The starting design is a nanobody (VHH) of 115 residues, set against a DUF4365 domain-containing protein from Arthrobacter. Nothing here has been measured: the structures and all effects on binding are computed.

Target sequence: MEMTVTVASRGPARLPQTARQERYGLAYLSDVCADAGVGVVETRPGEDHYAIDAYVVLPIGLVPVQVKCTTKKFTVRDPKHINWPIEKPWWDKWCENTAPVFILLVHVPEDETTWIDFGSDDLTTHHTAAYWVEVDKTSDSVPTSIDLARSQRFTKDTIQEWQVIYERGIGRP

Starting binder: QVQLVESGGGLVQAGGSLRLSCAASGFTVSTVNNYWYRQAPGKEREWVAAIELVNDDTEYADSVKGRFTISRDNAKNTVYLQMNSLKPEDTAVYYCYVLLTEEYWGQGTQVTVSA

Predicted structure:
């Protein structure tokens, strides 16, 4: 008697790549905030009509952040900036916010299997570079794109800088 | 302290090849974009090649595309420029460059391509 029992070899259900990018971008924000010792509150799906994905929780208030996670290739020829296209409806909503608004661009490789390297040396590496910019509400016109300074990396030290900008923007002396 | 030290320059006949090295210290080359620039006598410094930190995408100036290859060895913390099919027009001092919180340049290495 020969009975071959074949267990169906199926991987777990997988989110589409765009959903994986969105989740990863928010998770990366949360990881950096955890390293900085601050909390994050995410906007529920369908409740983002102000174009804000998350709020960093500080004693002075909730700092609004729009998070974009992308695998898009950027020209690297400009050593100082990444140019990112802007959607007018989102820009308009950011400018309506009376508090300072931050854009966080989280850049990851095209191959999602390489986003996190679990390594053989008991270390984990995120193949991620994140950059930020404050929305410039003083512009006379809606830009078609913005520049993010490549030197303006998002790190745990960024949170203190955002707090200073936020306090100034809400009129604290 | 951040340092960039270029090496591998020299005199080569047209059609020849050279490999430039940029040894980095004070930071890890895989955490930033890495660049090669060059400056010919009497000319402004011009961009030659770049390699991106996230996915190792490369870009090249039109004048060197297809002949030059930028790469890096993370274990040696070193960036390379492989230069093939060299022309007299490639004669220049070659610099490696990175941007951290501020700009950092190497001291440069001379490449001379004889006709």
């Amino acid at each position: 008697m020969e009975m071959t029992v074949t267990v169906a070899s199926r991987g777990p259900a997988r989110l589409p790549q765009t959903a994986r990018q969105e989740r990863y971008g928010l998770a990366y924000l949360s990881d950096v905030c955890a390293d900085a010792g601050v909390g994050v509150v995410e906007t529920r799906p369908g409740e983002d009509h102000y174009a804000i994905d998350a709020y960093v929780v500080l004693p002075i208030g909730l700092v609004p952040v729009q998070v974009k996670c992308t695998t898009k290739k950027f020209t690297v020829r400009d050593p100082k900036h990444i140019n990112w296209p802007i959607e007018k409806p989102w820009w308009d909503k950011w400018c309506e916010n009376t508090a300072p608004v931050f854009i966080l661009l989280v850049h990851v490789p095209e191959d999602e299997t390489t986003w996190i390297d679990f390594g053989s040396d008991d270390l984990t590496t995120h193949h991620t570079a994140a950059y930020w910019v404050e929305v410039d509400k003083t512009s006379d016109s809606v830009p078609t794109s913005i520049d993010l300074a490549r030197s303006q990396r998002f790190t745990k030290d960024t949170i203190q800088e955002w707090q200073v900008i936020y306090e100034r923007g809400i009129g604290r002396p | 302290q951040v340092q960039l030290v270029e090496s591998g320059g020299g005199l080569v006949q047209a059609g020849g090849s050279l490999r430039l090295s940029c040894a980095a210290s004070g930071f890890t080359v895989s955490t930033v974009n890495n660049y090669w620039y060059r400056q010919a006598p009497g000319k402004e410094r011009e961009w030659v090649a770049a390699i991106e930190l996230v996915n190792d995408d490369t870009e090249y100036a039109d004048s060197v595309k297809g002949r030059f290859t930028i790469s890096r060895d993370n274990a040696k913390n070193t960036v390379y420029l492989q230069m093939n099919s060299l022309k007299p027009e490639d004669t220049a001092v070659y610099y490696c460059y990175v941007l951290l919180t501020e700009e950092y340049w190497g001291q440069g290495t001379q490449v001379t391509v004889s006709a």

Residues are numbered sequentially along each chain, not by an antibody scheme. The binder sits on a patch of loops and strands rich in lysine and arginine. In its CDR1, Thr31 makes a backbone hydrogen bond with target Arg153, and Tyr35 lies against target Val76 and Pro79. In CDR2, Val54 nestles among target His107, Val108, Pro109 and Ala129, Asp57 forms a salt bridge with target Lys73, and Glu59 hydrogen-bonds to the target loop from Thr75 to Arg77. In CDR3, Tyr97 rests on target Pro79, while Leu99 and Glu103 meet target Lys80.

## Mutant 1: Asn33 to Asp

Would changing Asn33 to Asp make the binder hold the target any differently from the starting design?

Prediction: Yes, much more weakly. Asn33, in CDR1, only grazes target Val76 and Arg150, yet with Asp the binder cannot be placed with confidence. An acid near an arginine looks attractive, but a partly buried charge may cost more in lost water than it recovers. The change is dropped.

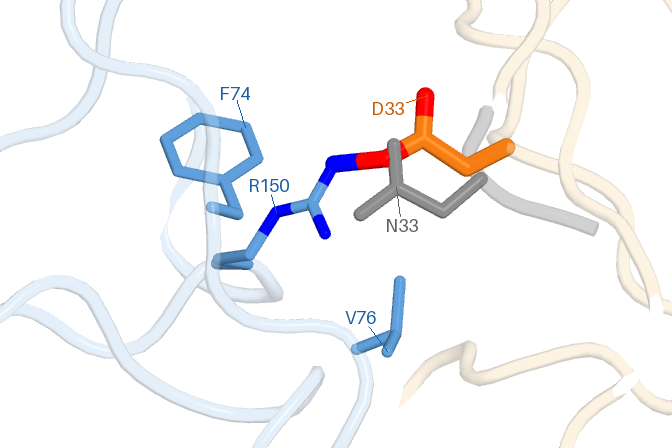
Binder Asn33 (gray) is changed to Asp (orange) beside target Phe74, Val76 and Arg150 (blue). Here and below, any dashes link polar atoms that lie close in one sampled model; the text goes by what most predictions agree on, which may be fewer bonds.

## Mutant 2: Asn33 to Arg

Is changing Asn33 to Arg expected to increase affinity over the starting design?

Prediction: No; a large decrease is expected. Again the light touch on target Val76 and Arg150 gives way to an uncertain placement. Since both charges fare badly, this spot probably suits a small, neutral side chain. Asn33 stays.

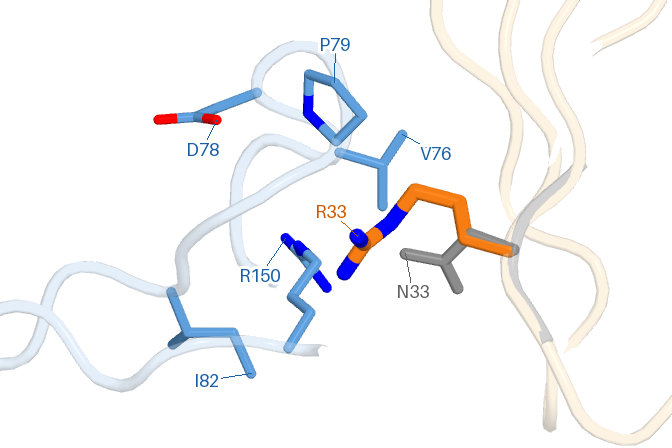
Binder Asn33 to Arg is overlaid on the earlier pose, near target Val76, Asp78, Pro79 and Arg150.

## Mutant 3: Leu99 to His

Which label fits Leu99 to His, relative to the starting design: beneficial, detrimental or neutral?

Prediction: Strongly detrimental. Leu99, in CDR3, leans on target Lys80 and Ser151, and the mutant has no reliable pose. Leucine can cover the hydrocarbon stem of a lysine, which a rigid, polar ring may do less well. Leu99 stays.

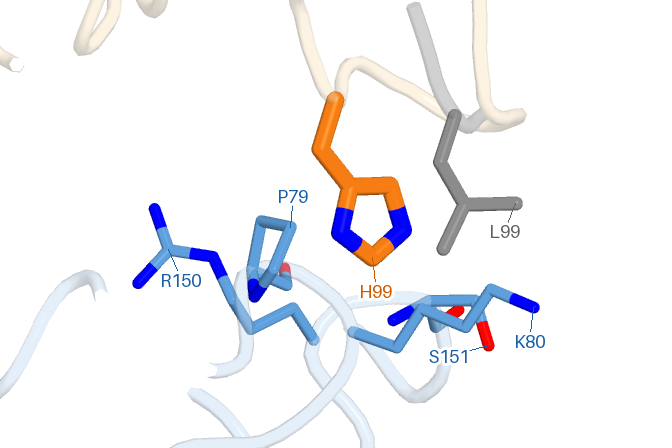
Binder Leu99 to His is shown with target Pro79, Lys80, Arg150 and Ser151.

## Mutant 4: Tyr35 to Gln

How would you classify the effect of Tyr35 to Gln on affinity: enhancing, neutral or detrimental?

Prediction: Detrimental, falling far below the starting design. Tyr35 hydrogen-bonds to the backbone of target Val76 and presses against both that residue and Pro79. With Gln, no convincing complex emerges. Glutamine can still form hydrogen bonds, so the likelier loss is nonpolar surface facing these two target residues. The change is discarded.

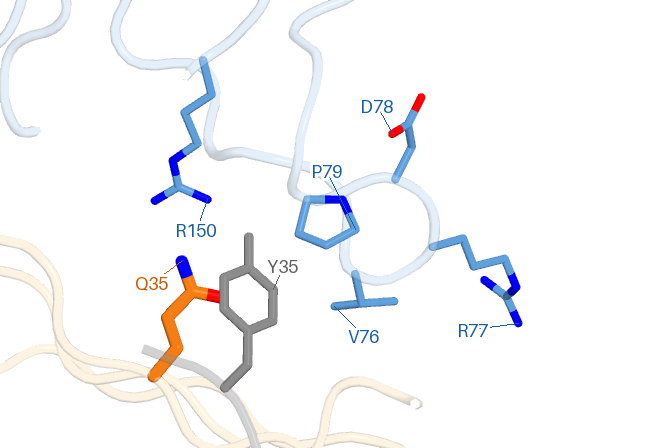
Binder Tyr35 to Gln is shown with target Val76, Arg77, Asp78 and Pro79.

## Mutant 5: Asp56 to Gly

Is Asp56 to Gly favourable or unfavourable for binding, compared with the starting design?

Prediction: Favourable. Neither residue at this CDR2 position keeps a steady contact with the target, so contacts do not explain the gain. Glycine allows backbone angles that other residues resist and may ease the turn of the loop. Gly56 is carried forward in what is now the best design so far.

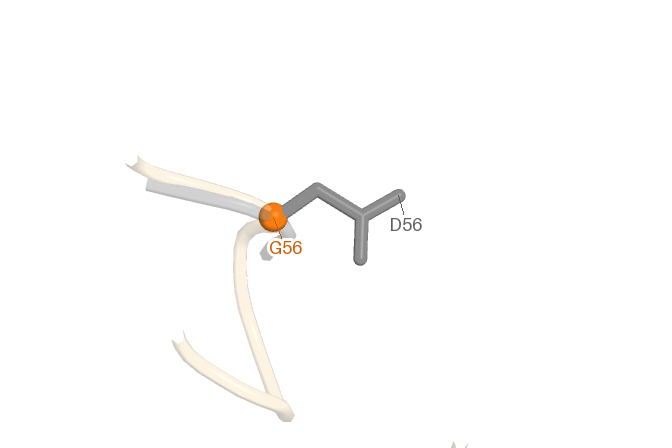
Binder Asp56 to Gly is shown with no target residue near enough to draw.

## Mutant 6: positions 31, 52 and 99

Say we engineer Thr31 to Trp, Glu52 to Asn and Leu99 to Val into the best design so far. Gain, loss or no real change in binding?

Prediction: A large loss. Beforehand, Thr31 has its backbone bond with target Arg153, Glu52 in CDR2 touches target Val76, and Leu99 meets target Lys80 and Ser151. Afterwards the binder's position is uncertain. The bulky tryptophan or either shortened side chain could be responsible, and none of the three is kept.

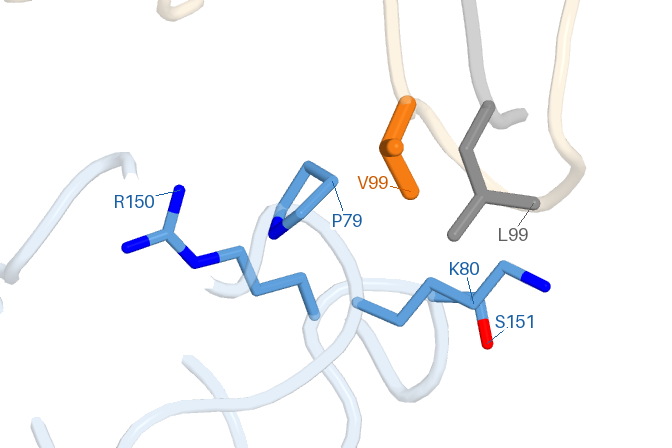
Binder Leu99 to Val is shown with target Pro79, Lys80, Arg150 and Ser151.

## Mutant 7: Asn55 to Leu

Would Asn55 to Leu leave the binder holding the target any differently from the best design so far?

Prediction: Yes, more weakly. Asn55, in CDR2, hydrogen-bonds to the backbone of target Glu110. Leucine cannot, and lies against target Pro109 instead. Elsewhere, binder Val54 loses contact with target His107, while binder Glu103 gains packing against target Lys80. The new contacts apparently do not repay the lost ones, and Asn55 stays.

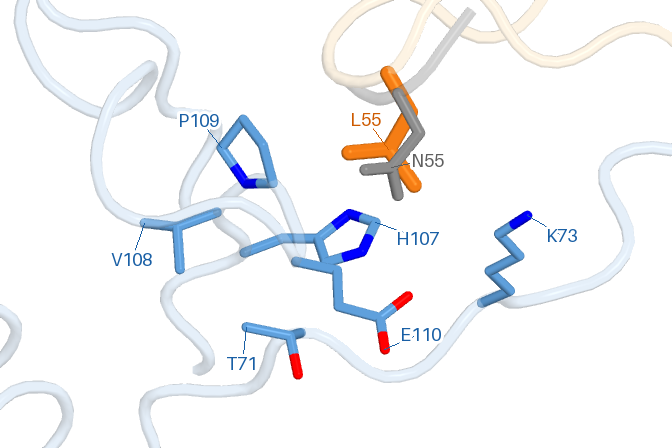
Binder Asn55 to Leu is shown with target Thr71, His107, Pro109 and Glu110.

## Mutant 8: Asn33 to Asp, alongside Gly56

With Gly56 in place, is Asn33 to Asp expected to increase affinity over the best design so far?

Prediction: No; a large decrease is expected. Asn33 still just brushes target Val76 and Arg150, and Asp again leaves no trustworthy pose. The altered CDR2 does not seem to make a charge here any more welcome, so the change is dropped.

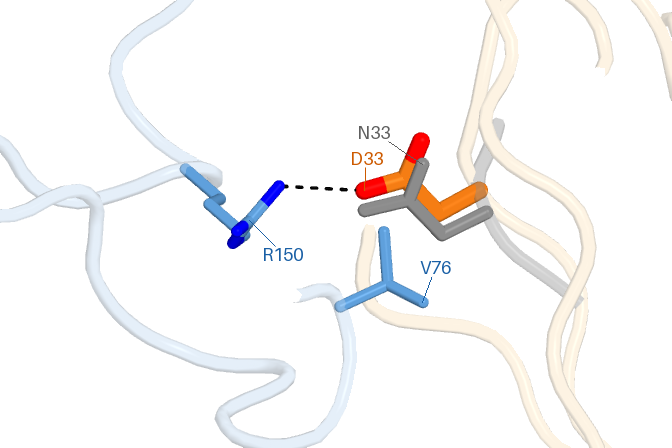
Binder Asn33 to Asp is shown with target Val76 and Arg150.

## Mutant 9: Leu99 to Asp

Against the best design so far, is Leu99 to Asp best labelled beneficial, detrimental or neutral?

Prediction: Detrimental. Asp99 forms a salt bridge with target Lys80 but gives up leucine's packing against that lysine and target Ser151. The charge pair may explain why the setback is milder than with histidine, but it seems worth less than a good nonpolar fit. Leu99 stays.

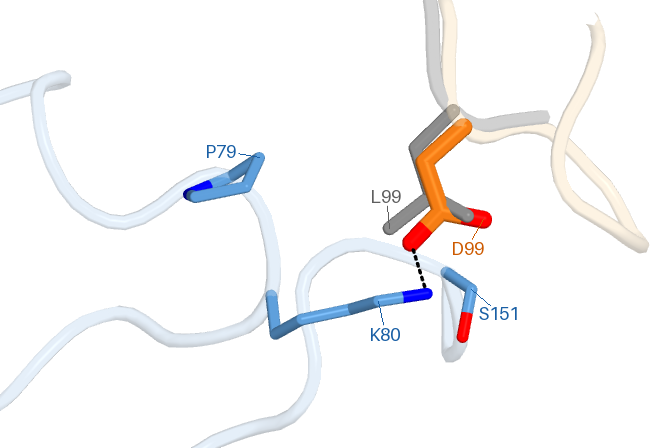
Binder Leu99 to Asp is shown with target Pro79, Lys80 and Ser151.

## Mutant 10: positions 53, 59 and 101

Taken together, are Leu53 to Met, Glu59 to Phe and Thr101 to Ser enhancing, neutral or detrimental for affinity?

Prediction: Detrimental, far below the best design so far. In that design, Leu53 in CDR2 rests on target Ala129, and Thr101 in CDR3 skims target Ser151. Glu59 lies along the target loop, hydrogen-bonding to Thr75 and the Val76 backbone and pairing with Arg77. The mutant cannot be placed reliably. Phenylalanine cannot supply those polar bonds, which makes it a suspect, but its effect is not isolated. All three changes are dropped.

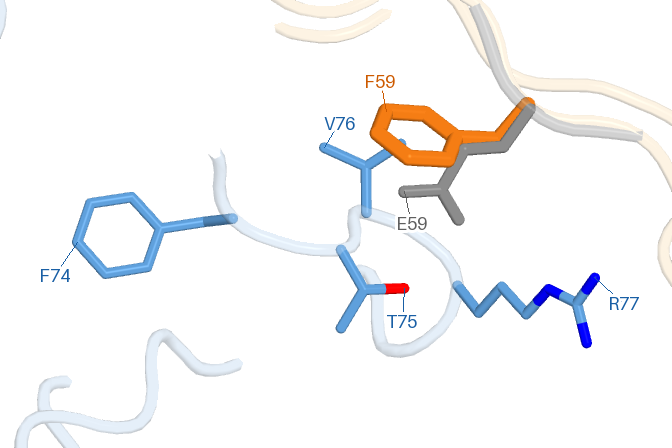
Binder Glu59 to Phe is overlaid on the earlier pose, beside target Phe74, Thr75, Val76 and Arg77.

## Mutant 11: Tyr35 to Leu

Is Tyr35 to Leu favourable or unfavourable for binding, relative to the best design so far?

Prediction: Favourable. Leu35 keeps the contact with target Pro79 but gives up tyrosine's hydrogen bond and packing with target Val76. Binder Asn33 now settles against Val76, while binder Glu59 stops packing there. Read beside the glutamine mutant, this suggests that nonpolar character matters more at position 35 than the hydrogen bond. Leu35 joins Gly56 in the best design so far.

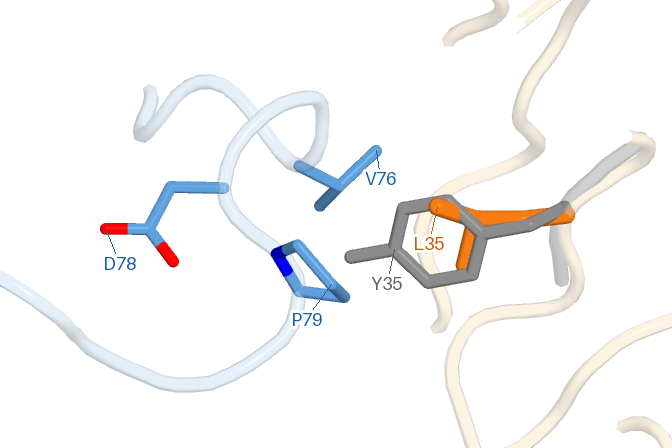
Binder Tyr35 to Leu is shown with target Val76, Asp78 and Pro79.

## Mutant 12: Asn55 to Asp

Suppose we put Asn55 to Asp into the best design so far. Gain, loss or no real change in binding?

Prediction: A large loss. Asn55 here touches target Pro109 and hydrogen-bonds to the backbone of target Glu110; with Asp, no dependable pose remains. Aspartate has nearly the same shape, but it lacks the amide's hydrogen-bond donor and brings a negative charge near that glutamate. Either difference could matter. The change is discarded.

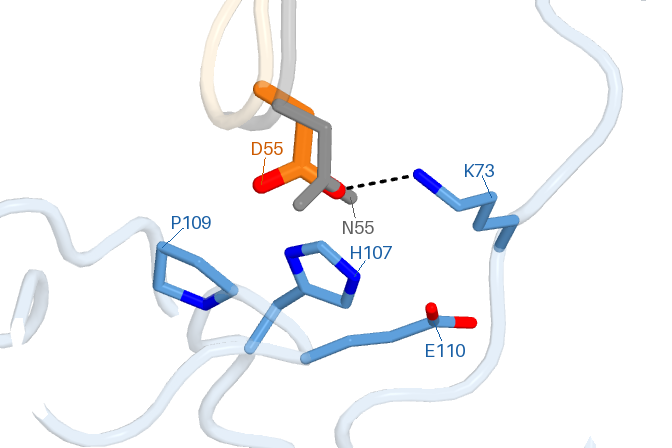
Binder Asn55 to Asp is shown with target Lys73, His107, Pro109 and Glu110.

## Mutant 13: positions 53, 59 and 101

Would Leu53 to Met, Glu59 to Asp and Thr101 to Ile make the binder hold the target any differently from the best design so far?

Prediction: Yes, much more weakly. Before the changes, Leu53 meets target Ala129, Thr101 grazes target Ser151, and Glu59 bonds to target Thr75 and the backbone of Val76 and Arg77. The mutant's placement is uncertain. Aspartate may be too short to reach that loop, but Met53 appears in mutant 10 as well, and Ile101 could also contribute. None is kept.

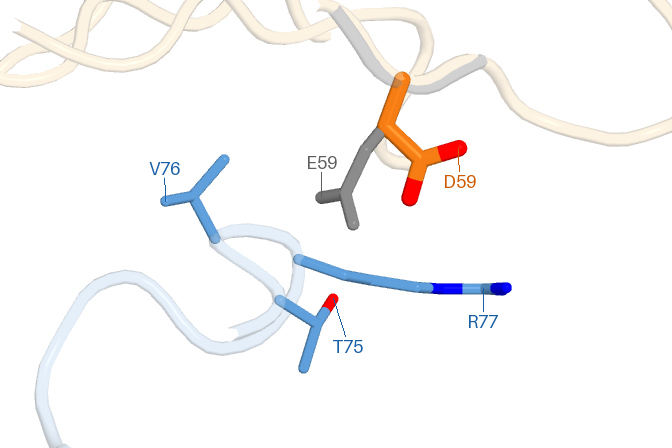
Binder Glu59 to Asp is overlaid on the earlier pose, beside target Thr75, Val76 and Arg77.

## Mutant 14: positions 31, 55 and 100

Are Thr31 to Asn, Asn55 to Gln and Leu100 to Thr together expected to increase affinity over the best design so far?

Prediction: Yes, an increase is expected. Asn31 preserves the backbone hydrogen bond with target Arg153, and Thr100 in CDR3, like the leucine before it, only brushes target Ser151. Gln55 stays against target Pro109, but its hydrogen bond goes to the target backbone at Thr71 instead of Glu110. The longer amide may fit better, though no single change can claim the gain. All three are carried forward.

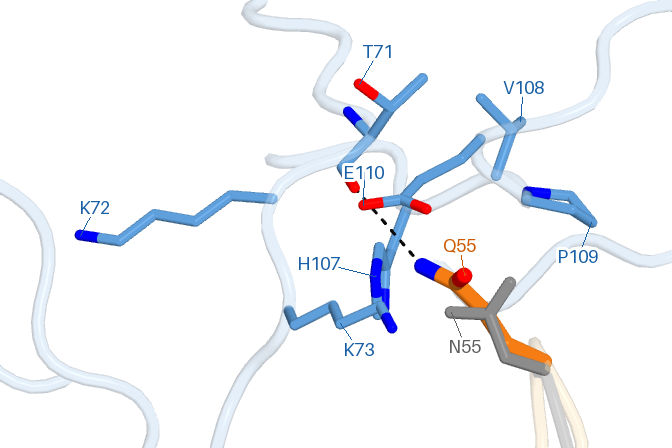
Binder Asn55 to Gln is shown with target Thr71, Lys73, Pro109 and Glu110.

## Mutant 15: positions 31, 54 and 59

Which label fits adding Asn31 to Asp, Val54 to Ile and Glu59 to Thr to the best design so far: beneficial, detrimental or neutral?

Prediction: Strongly detrimental. Asn31 bonds with target Arg153, Val54 fits among target His107, Val108, Pro109 and Ala129, and Glu59 bonds to target Thr75 and the Val76 backbone. Once they are replaced, no credible pose is found. Isoleucine may crowd a snug site, or threonine may fall short of the loop, but the effects cannot be separated. The changes are dropped.

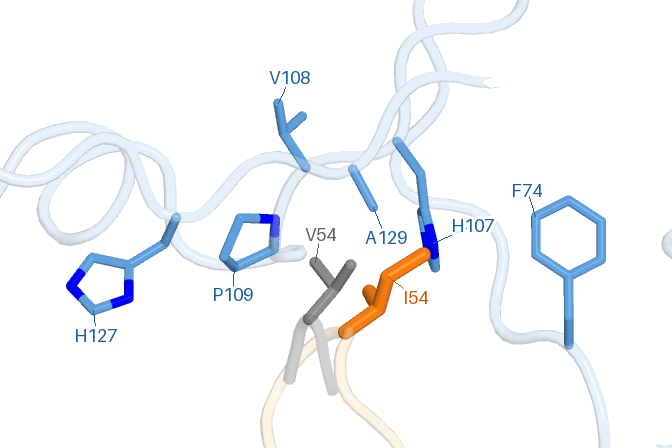
Binder Val54 to Ile is overlaid on the earlier pose, among target His107, Val108, Pro109 and Ala129.

## The resulting design

The best design overall is mutant 14, which carries Thr31 to Asn, Tyr35 to Leu, Asn55 to Gln, Asp56 to Gly and Leu100 to Thr. It is predicted to be far better than the start, and its interface is modelled with moderate confidence.

Final binder: QVQLVESGGGLVQAGGSLRLSCAASGFTVSNVNNLWYRQAPGKEREWVAAIELVQGDTEYADSVKGRFTISRDNAKNTVYLQMNSLKPEDTAVYYCYVLTTEEYWGQGTQVTVSA

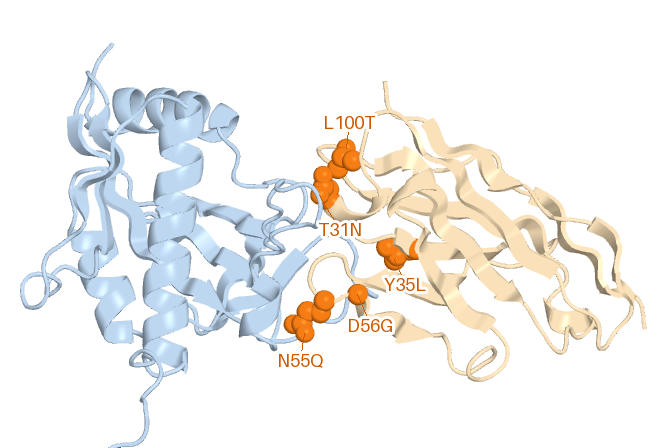
The whole final complex shows the target in pale blue and the binder in pale orange, with side chains that differ from the start as orange spheres.

## What this target wants from a binder

The predictions favour nonpolar packing even on this highly charged patch: binder Leu35 against target Pro79, and binder Leu99 against target Lys80, Arg150 and Ser151. They also favour a small, neutral residue at binder position 33 beside target Val76, a neutral amide at 55 that can bond to the target backbone, and glycine at 56, though it makes no steady contact.

The rest of the modelled interface pairs binder Leu53 with target Ala129, Val54 with the patch around target His107, Glu52 with target Val76, Tyr97 with target Pro79, and framework Trp47 with target Arg77. Binder Asp57 and Glu103 form salt bridges with target Lys73 and Lys80, while binder Asn31 and Glu59 hydrogen-bond with target Arg153 and Thr75. None of these positions is varied alone, but every combination that replaces Glu59 fares much worse, so keeping it is prudent.

The predictions argue against either charge at binder position 33, glutamine at 35, leucine or aspartate at 55, and histidine or aspartate at 99, even where aspartate offers a new salt bridge.